Binder mutations at the interface with nucleoid-associated protein Pcatena_01420

The target is the bacterial nucleoid-associated protein Pcatena_01420.

Target sequence: MPQMNMQQMMKQARKMQEQLAAAQDKLKDVEVSASTGGGMVKVVATGEMQIKSIEISPDACDPEDVEMLQDMVLAAVNDALSSAQEAANTQMSAAAGLGNMNIPGLF

Starting minibinder sequence: SGRVRRGLQAILATLQGLKADLGRYIRQAEADGDADEAEYRELKRLSRTNDYFIRVRRYLLAN

Co-folded model of the target and the binder:
């Protein structure tokens, strides 16, 4: 019956929108890290694609080879951002409401 | 990964089905002289928000 199907569809749409919005809001709490130079440089990024911290060991700091340090930092930042994008995609694909949306073939 | 991509694609497919259903009921309400105004506004709101999440999912699948 059209009225019953419309109200059920509207309820499904509201529920899915709430669950997707909640998953998207939680991206700020997603954190990933990457390191280079055997741990001499460590970078933490969030699921909102923000760099949260950069930690550099004094062992990475050779004043005669600043380019090496620059390369280690650049690599760690790029790796952290790449990992953050993957974590964000996972969070948005695995939103708790997917099972309730009855998505066939997902798992 | 393939599992993450399939999950994003499945969500997109559900959103596209909801878009079609929302569009159908919006058109029915526009044609019906007795349509409830509050219900019509809610349908339109749901449709706009549904379109937003379709755009998000397409962006994620493209990147």
């Amino acid at each position: 019956m059209p009225q019953m199907n419309m109200q059920q569809m509207m309820k499904q749409a509201r529920k899915m929108q709430e669950q997707l919005a909640a998953a998207q809001d939680k991206l700020k709490d997603v954190e990933v890290s990457a390191s280079t130079g055997g741990g001499m440089v460590k970078v933490v990024a969030t699921g909102e694609m923000q760099i949260k911290s950069i930690e550099i060991s004094p062992d990475a700091c050779d004043p005669e080879d600043v380019e090496m340090l620059q390369d280690m930092v650049l690599a760690a930042v790029n790796d952290a951002l790449s990992s953050a994008q993957e974590a964000a995609n996972t969070q948005m694909s695995a939103a708790a409401g997917l099972g309730n949306m009855n998505i066939p073939g997902l798992f | 990964s393939g599992r993450v991509r399939r999950g994003l694609q499945a969500i997109l497919a559900t959103l596209q089905g909801l878009k079609a259903d929302l569009g159908r009921y919006i058109r029915q309400a526009e044609a019906d002289g007795d349509a409830d105004e509050a219900e019509y506004r809610e349908l339109k709101r749901l449709s706009r928000t549904n379109d937003y999440f379709i755009r998000v999912r397409r962006y994620l699948l493209a990147n």

All structures and effects on binding described here are computed, and none has been measured.

Candidate 1. Combining G7V in the binder's first helix with E39L in its second leaves predicted affinity about the same. Glycine only grazes target S93, whereas valine rests against target S93 and L106. Leucine at position 39 gives up the glutamate's hydrogen bond to target Q7, keeps contact with target M6 and adds M10. Nearby packing shifts, with binder V4 gaining target S93 as binder L8 and I11 lose it. Gains and losses may cancel, and the starting design remains the current lead.

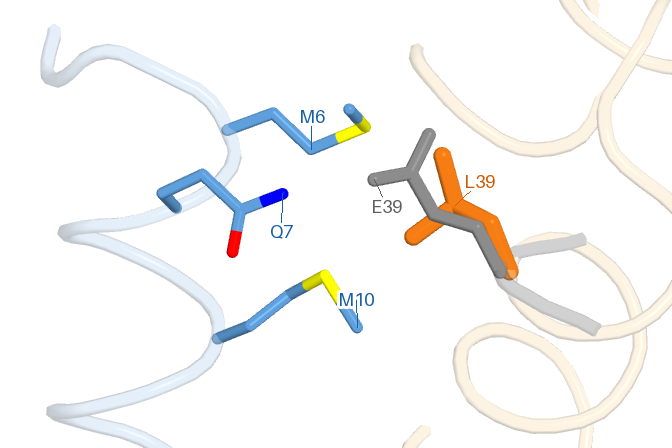
E39L beside target M6, Q7 and M10, with the old side chain in gray, the new one in orange and target residues in blue. These views use one predicted model apiece and draw its polar contacts as dashes; a bond that most other predictions lack is treated as absent in the text.

Candidate 2. E39Q is predicted to be tolerated, without an advantage. The neutral amide loses the hydrogen bond to target Q7 and lies against target M6 and M10. This suggests that neither the charge at position 39 nor that bond is essential. The mutation is not kept.

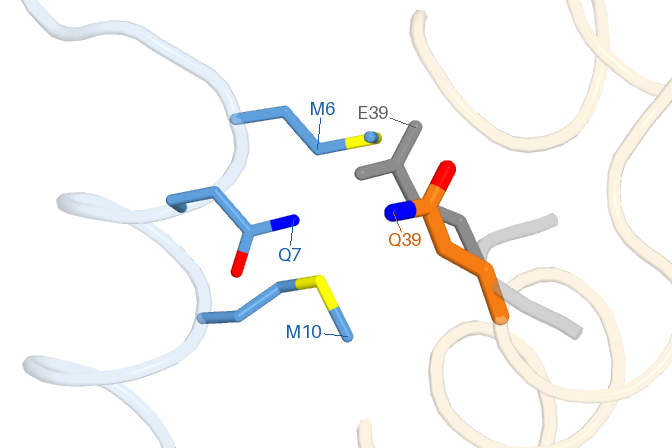
E39Q with target M6, Q7 and M10.

Candidate 3. With L8F and L15F, both in the first helix, predicted binding is weaker. Position 8 trades target M92 and S93 for N89, while position 15 still meets target M16 and L20. Binder V4 loses target T90, and binder I11 loses target L20 and S93. The larger, rigid rings may hold their neighbors away from the target, although neither mutation can be blamed individually. Both leucines stay.

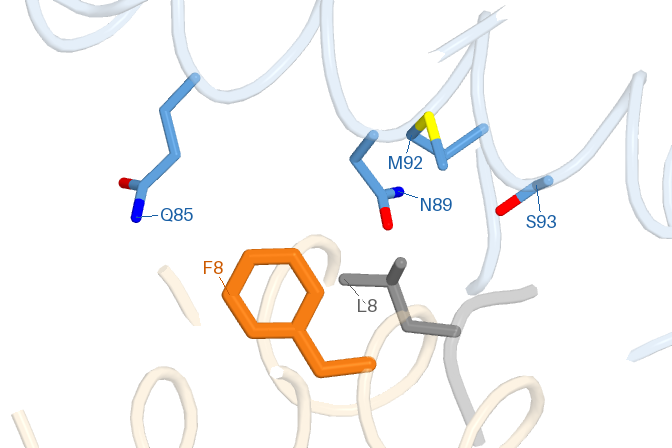
L8F among target Q85, N89, M92 and S93.

Candidate 4. A10L is expected to make little difference. Neither alanine nor leucine at this first-helix position keeps a consistent contact with the target, so the added hydrophobic surface probably has little to bury itself against. The current lead is unchanged.

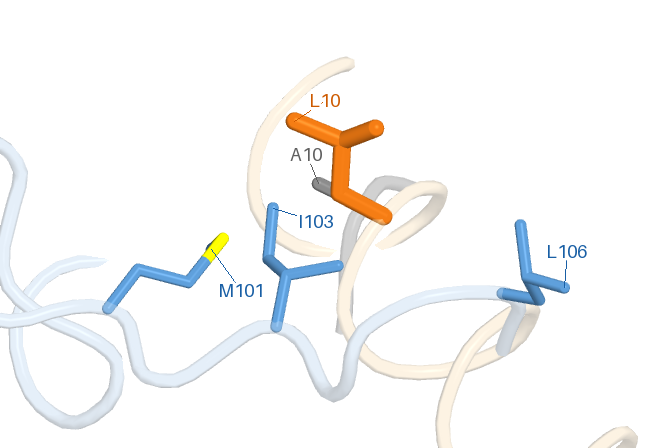
A10L shown with target M101, I103 and L106.

Candidate 5. Predicted affinity decreases with F53L in the second helix. The phenylalanine spans target Q17, L20 and A21, and leucine no longer reaches A21. Hydrogen bonds also disappear elsewhere, from binder Y25 to the backbone of target M6 and from binder R57 to the backbone of target M92. The broad ring may help seat the whole binder, and it is retained.

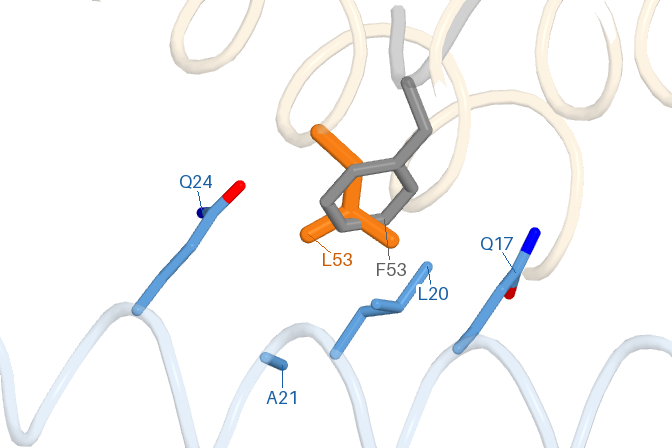
F53L with target Q17, L20, A21 and Q24.

Candidate 6. L43K is predicted to be severely damaging. In the current lead, this second-helix leucine nestles against target M6 and M10. The variant cannot be placed reliably on the target, so the lysine's contacts are unknown. A plausible explanation is the cost of pulling a charged group out of water and setting it between nonpolar methionines. The mutation is dropped.

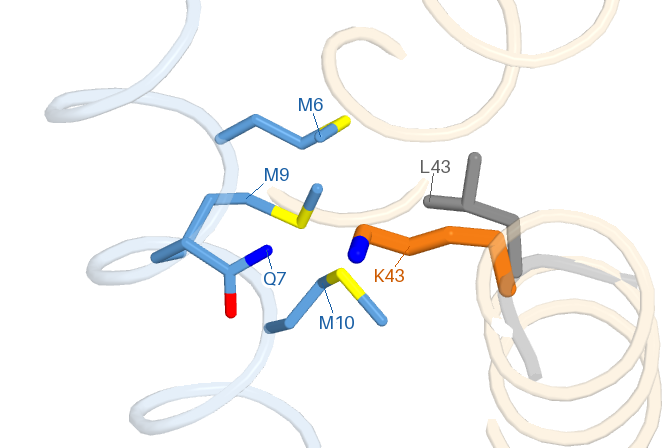
The L43K variant laid onto the earlier design's pose, with target M6, Q7, M9 and M10.

Candidate 7. R6M and L43F together are expected to hurt greatly. Binder R6, in the first helix, has no lasting target contact, while binder L43 sits against target M6 and M10. Again the model finds no dependable arrangement for the variant. A ring may fit poorly where leucine fits, even though both are hydrophobic, but an effect of R6M cannot be excluded. Neither is carried forward.

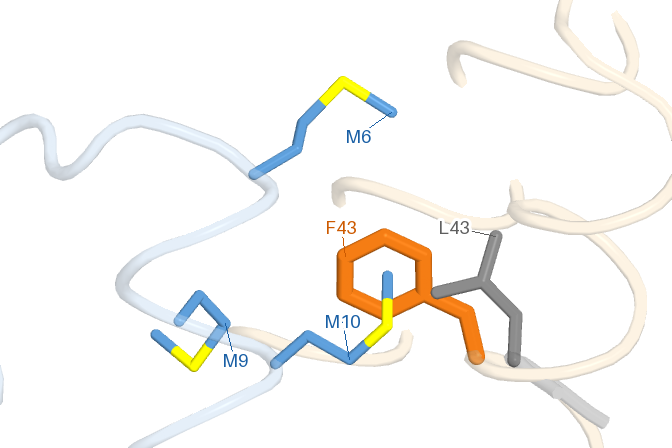
L43F with target M6, M9 and M10.

Candidate 8. Predicted binding holds roughly steady with L22F in the first helix. The ring keeps the leucine's contact with target M9 and extends to target A13, but binder L46 loses A13 at the same time. One binder residue seems to take over surface that another already covered, and the current lead stays.

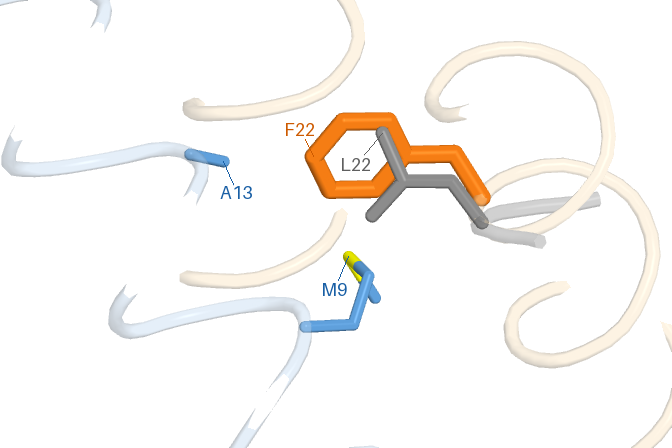
L22F beside target M9 and A13.

Candidate 9. The pairing of G7Q with E39Q is predicted to be tolerated, with no clear gain. Where glycine only brushes target S93, glutamine lies against it and forms a hydrogen bond. Position 39 keeps target M6 but loses its bond to target Q7. Since E39Q alone is about neutral, the new bond appears to add little, perhaps because it must immobilize a flexible side chain. Neither mutation is adopted.

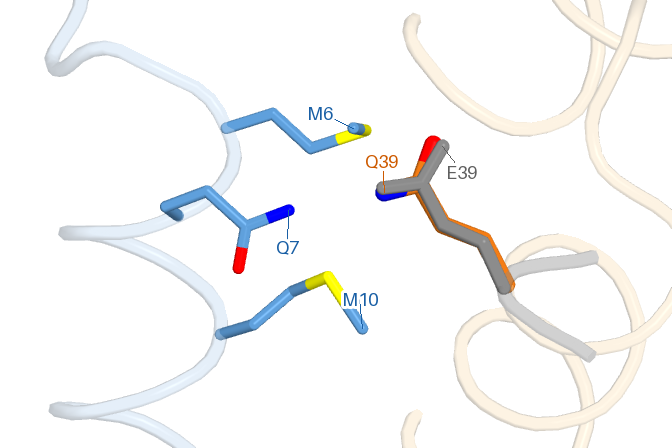
The E39Q mutation of this pair, with target M6, Q7 and M10.

Candidate 10. T14I leaves predicted affinity essentially unchanged. Isoleucine at this first-helix position preserves the threonine's contact with target M16 and adds I103 and L106, near the target's C-terminus. That tail may be too mobile to reward extra packing, though the contacts alone do not explain the result. Threonine stays.

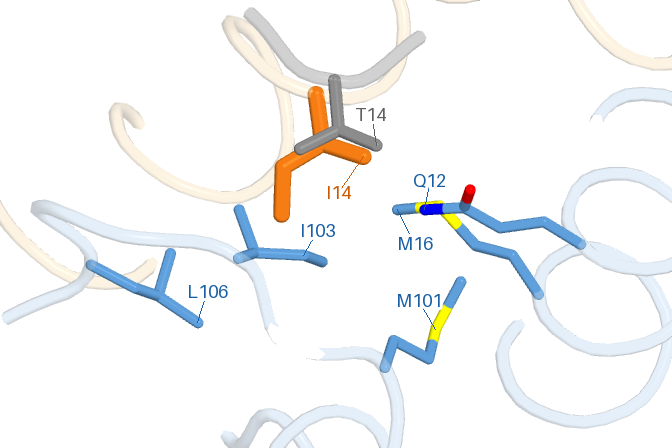
T14I with target Q12, M16, M101, I103 and L106.

Candidate 11. Predicted binding is far weaker with L15I and R45T. In the current lead, L15 on the first helix presses against target M16 and L20, and R45 on the second only skims target R14 and Q17. The variant has no trustworthy placement to compare. Both new side chains branch close to the backbone, which generally suits a helix less well, and isoleucine could also disturb the packing at position 15. Their effects cannot be separated, and both are discarded.

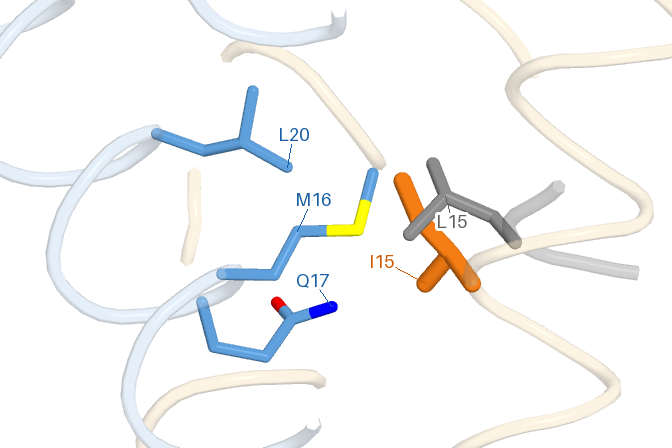
L15I with target M16, Q17 and L20.

Candidate 12. Predicted affinity increases with L60F, near the end of the second helix. Leucine reaches only target M92, whereas phenylalanine covers A88, N89 and M92, about a turn of target helix. Binder V4 also gains target S93, and binder N63 settles against target Q85. The ring probably fills space that leucine leaves open, and here the added bulk costs its neighbors no contacts. This candidate becomes the current lead, so L60F is carried forward.

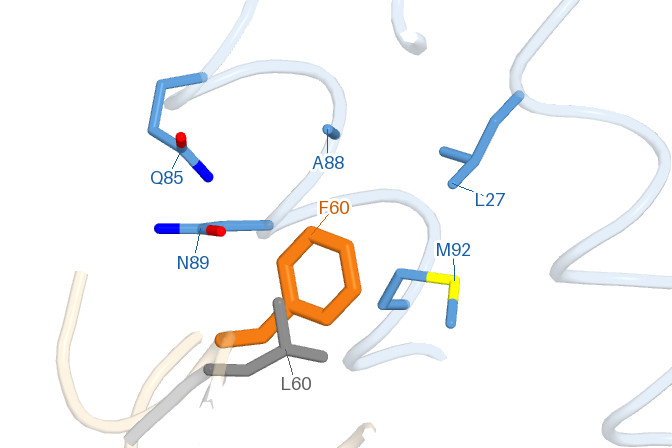
L60F among target L27, Q85, A88, N89 and M92.

Candidate 13. Adding V4L and L22F is expected to hurt. Early in the first helix, valine fits against target N89, T90 and S93, while leucine makes only glancing contact with target E86, T90 and S93. Binder L8 and I11 lose S93 too. F22 again takes over target A13 from binder L46. Because L22F alone is tolerated in the starting design, the longer side chain at position 4 is the likelier cause. The current lead takes neither.

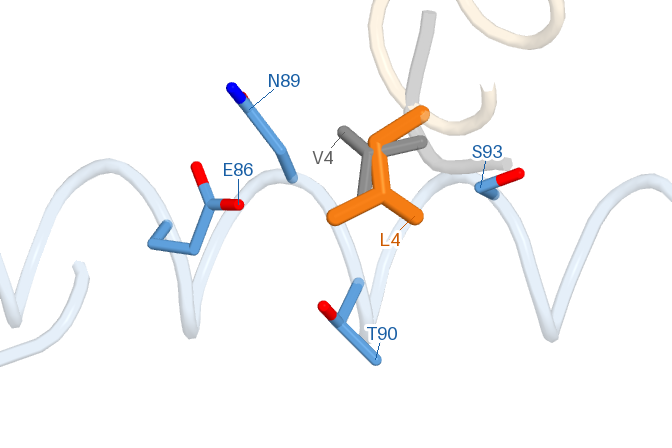
V4L with target E86, N89, T90 and S93.

Candidate 14. Y25W in the first helix and E42D in the second are together predicted to be damaging. Tryptophan keeps target M6 and M9 and adds N5, but forfeits the tyrosine's hydrogen bonds to the backbone of target M4 and M6. Aspartate still touches target M10, yet is apparently too short to maintain the glutamate's salt bridge with target R14. Either polar loss could account for the outcome, and both original residues are kept.

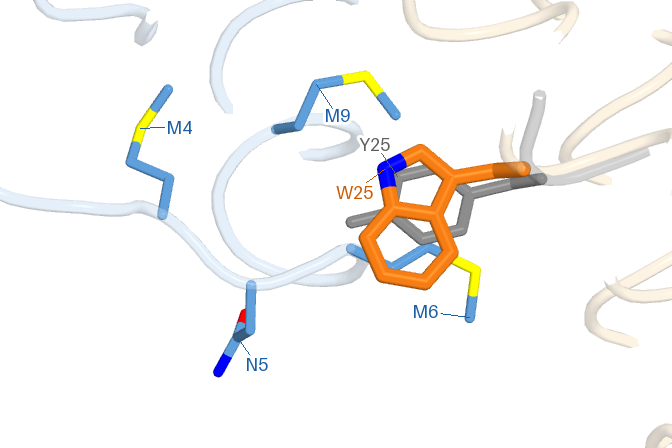
Y25W beside target M4, N5, M6 and M9.

Candidate 15. N50T has no appreciable effect on predicted binding. The second-helix asparagine hardly reaches target Q17, whereas threonine forms a hydrogen bond with it. Elsewhere, binder V56 gains target Q24 and binder D21 loses target M9. The new bond may do little more than replace bonds to water, and the mutation is set aside.

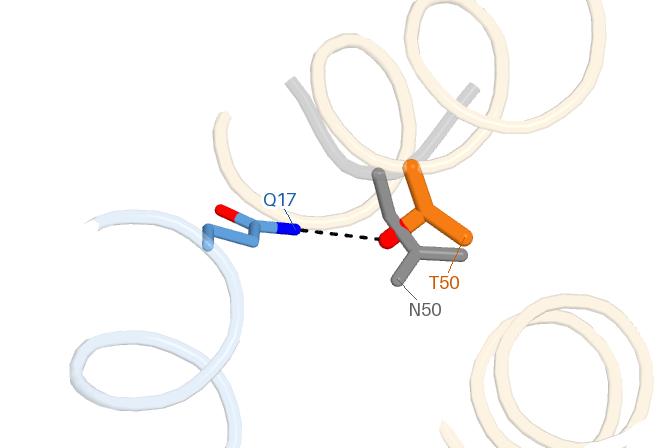
N50T with target Q17.

Candidate 16. When N50T is joined by N63T, predicted affinity decreases sharply. T50 again bonds to target Q17, but threonine at the binder's last position largely loses the asparagine's contact with target Q85. Binder I11, D21 and E39 also lose target S93, M9 and M6, respectively. As N50T alone is neutral, the comparison points to N63T, at least in this combination, although the contacts do not readily explain so large an effect. The current lead stands.

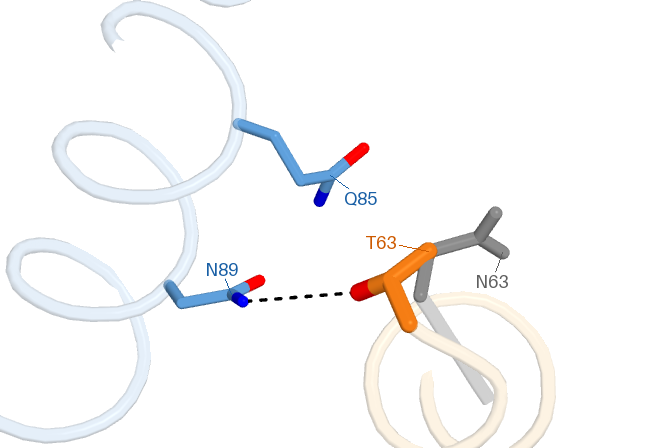
N63T with target Q85 and N89.

Candidate 17. V4N and R57M together are predicted to be advantageous. Asparagine loses the valine's contact with target N89 but stays against T90 and S93, hydrogen bonding to both and to target E86. The backbone of binder S1 also bonds to E86. In the second helix, methionine gives up the arginine's hydrogen bond to the backbone of target M92 and only lightly meets target L20 and M92. An amide suits the carboxylate and hydroxyls around position 4, which offers a plausible explanation, but neither mutation is tested alone. Both enter the current lead.

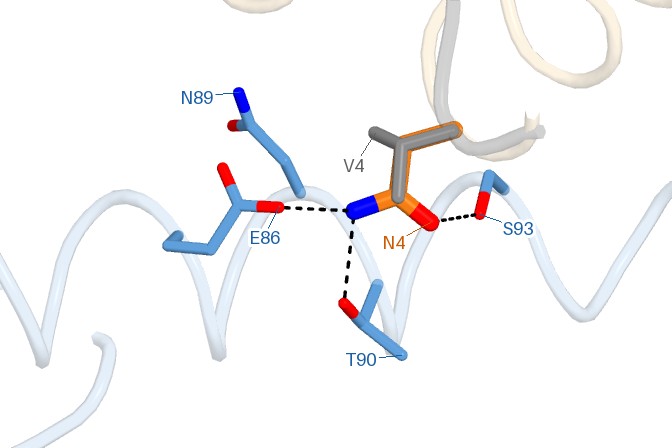
V4N among target E86, N89, T90 and S93.

Candidate 17 is the best design overall. It carries V4N, R57M and L60F, and its predicted binding is far stronger than that of the starting design.

Final sequence: SGRNRRGLQAILATLQGLKADLGRYIRQAEADGDADEAEYRELKRLSRTNDYFIRVMRYFLAN

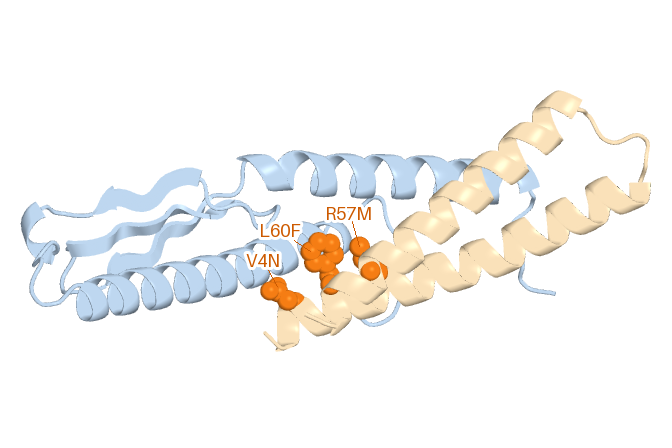
The whole final complex, with the target in pale blue, the binder in pale orange and the side chains that differ from the start as orange spheres.

Against this target, the predictions favor closely fitted hydrophobic side chains along its methionine-rich helices. Binder L43 covers target M6 and M10, binder I11 and L15 cover target M16 and L20, and binder L8 meets target M92. Leucine is the best-supported choice at positions 8, 15 and 43, although the first two were changed only in pairs. Phenylalanine is favored over leucine at positions 53 and 60, where its ring spans more of a target helix.

Around that core, the predictions favor polar groups with suitable reach: asparagine at position 4 for target E86, T90 and S93 (tested together with methionine at 57), tyrosine at 25 for the target's N-terminal backbone, glutamate at 42 for target R14, and asparagine at 63 beside target Q85. The evidence for each comes from paired mutations. Binder positions 7, 10, 14, 22, 39 and 50 appear permissive, with no predicted gain from the substitutions tried. The changes to avoid are lysine at 43, leucine at 53, and combinations that enlarge or rebranch the leucines at 8, 15 and 43 or remove those polar contacts.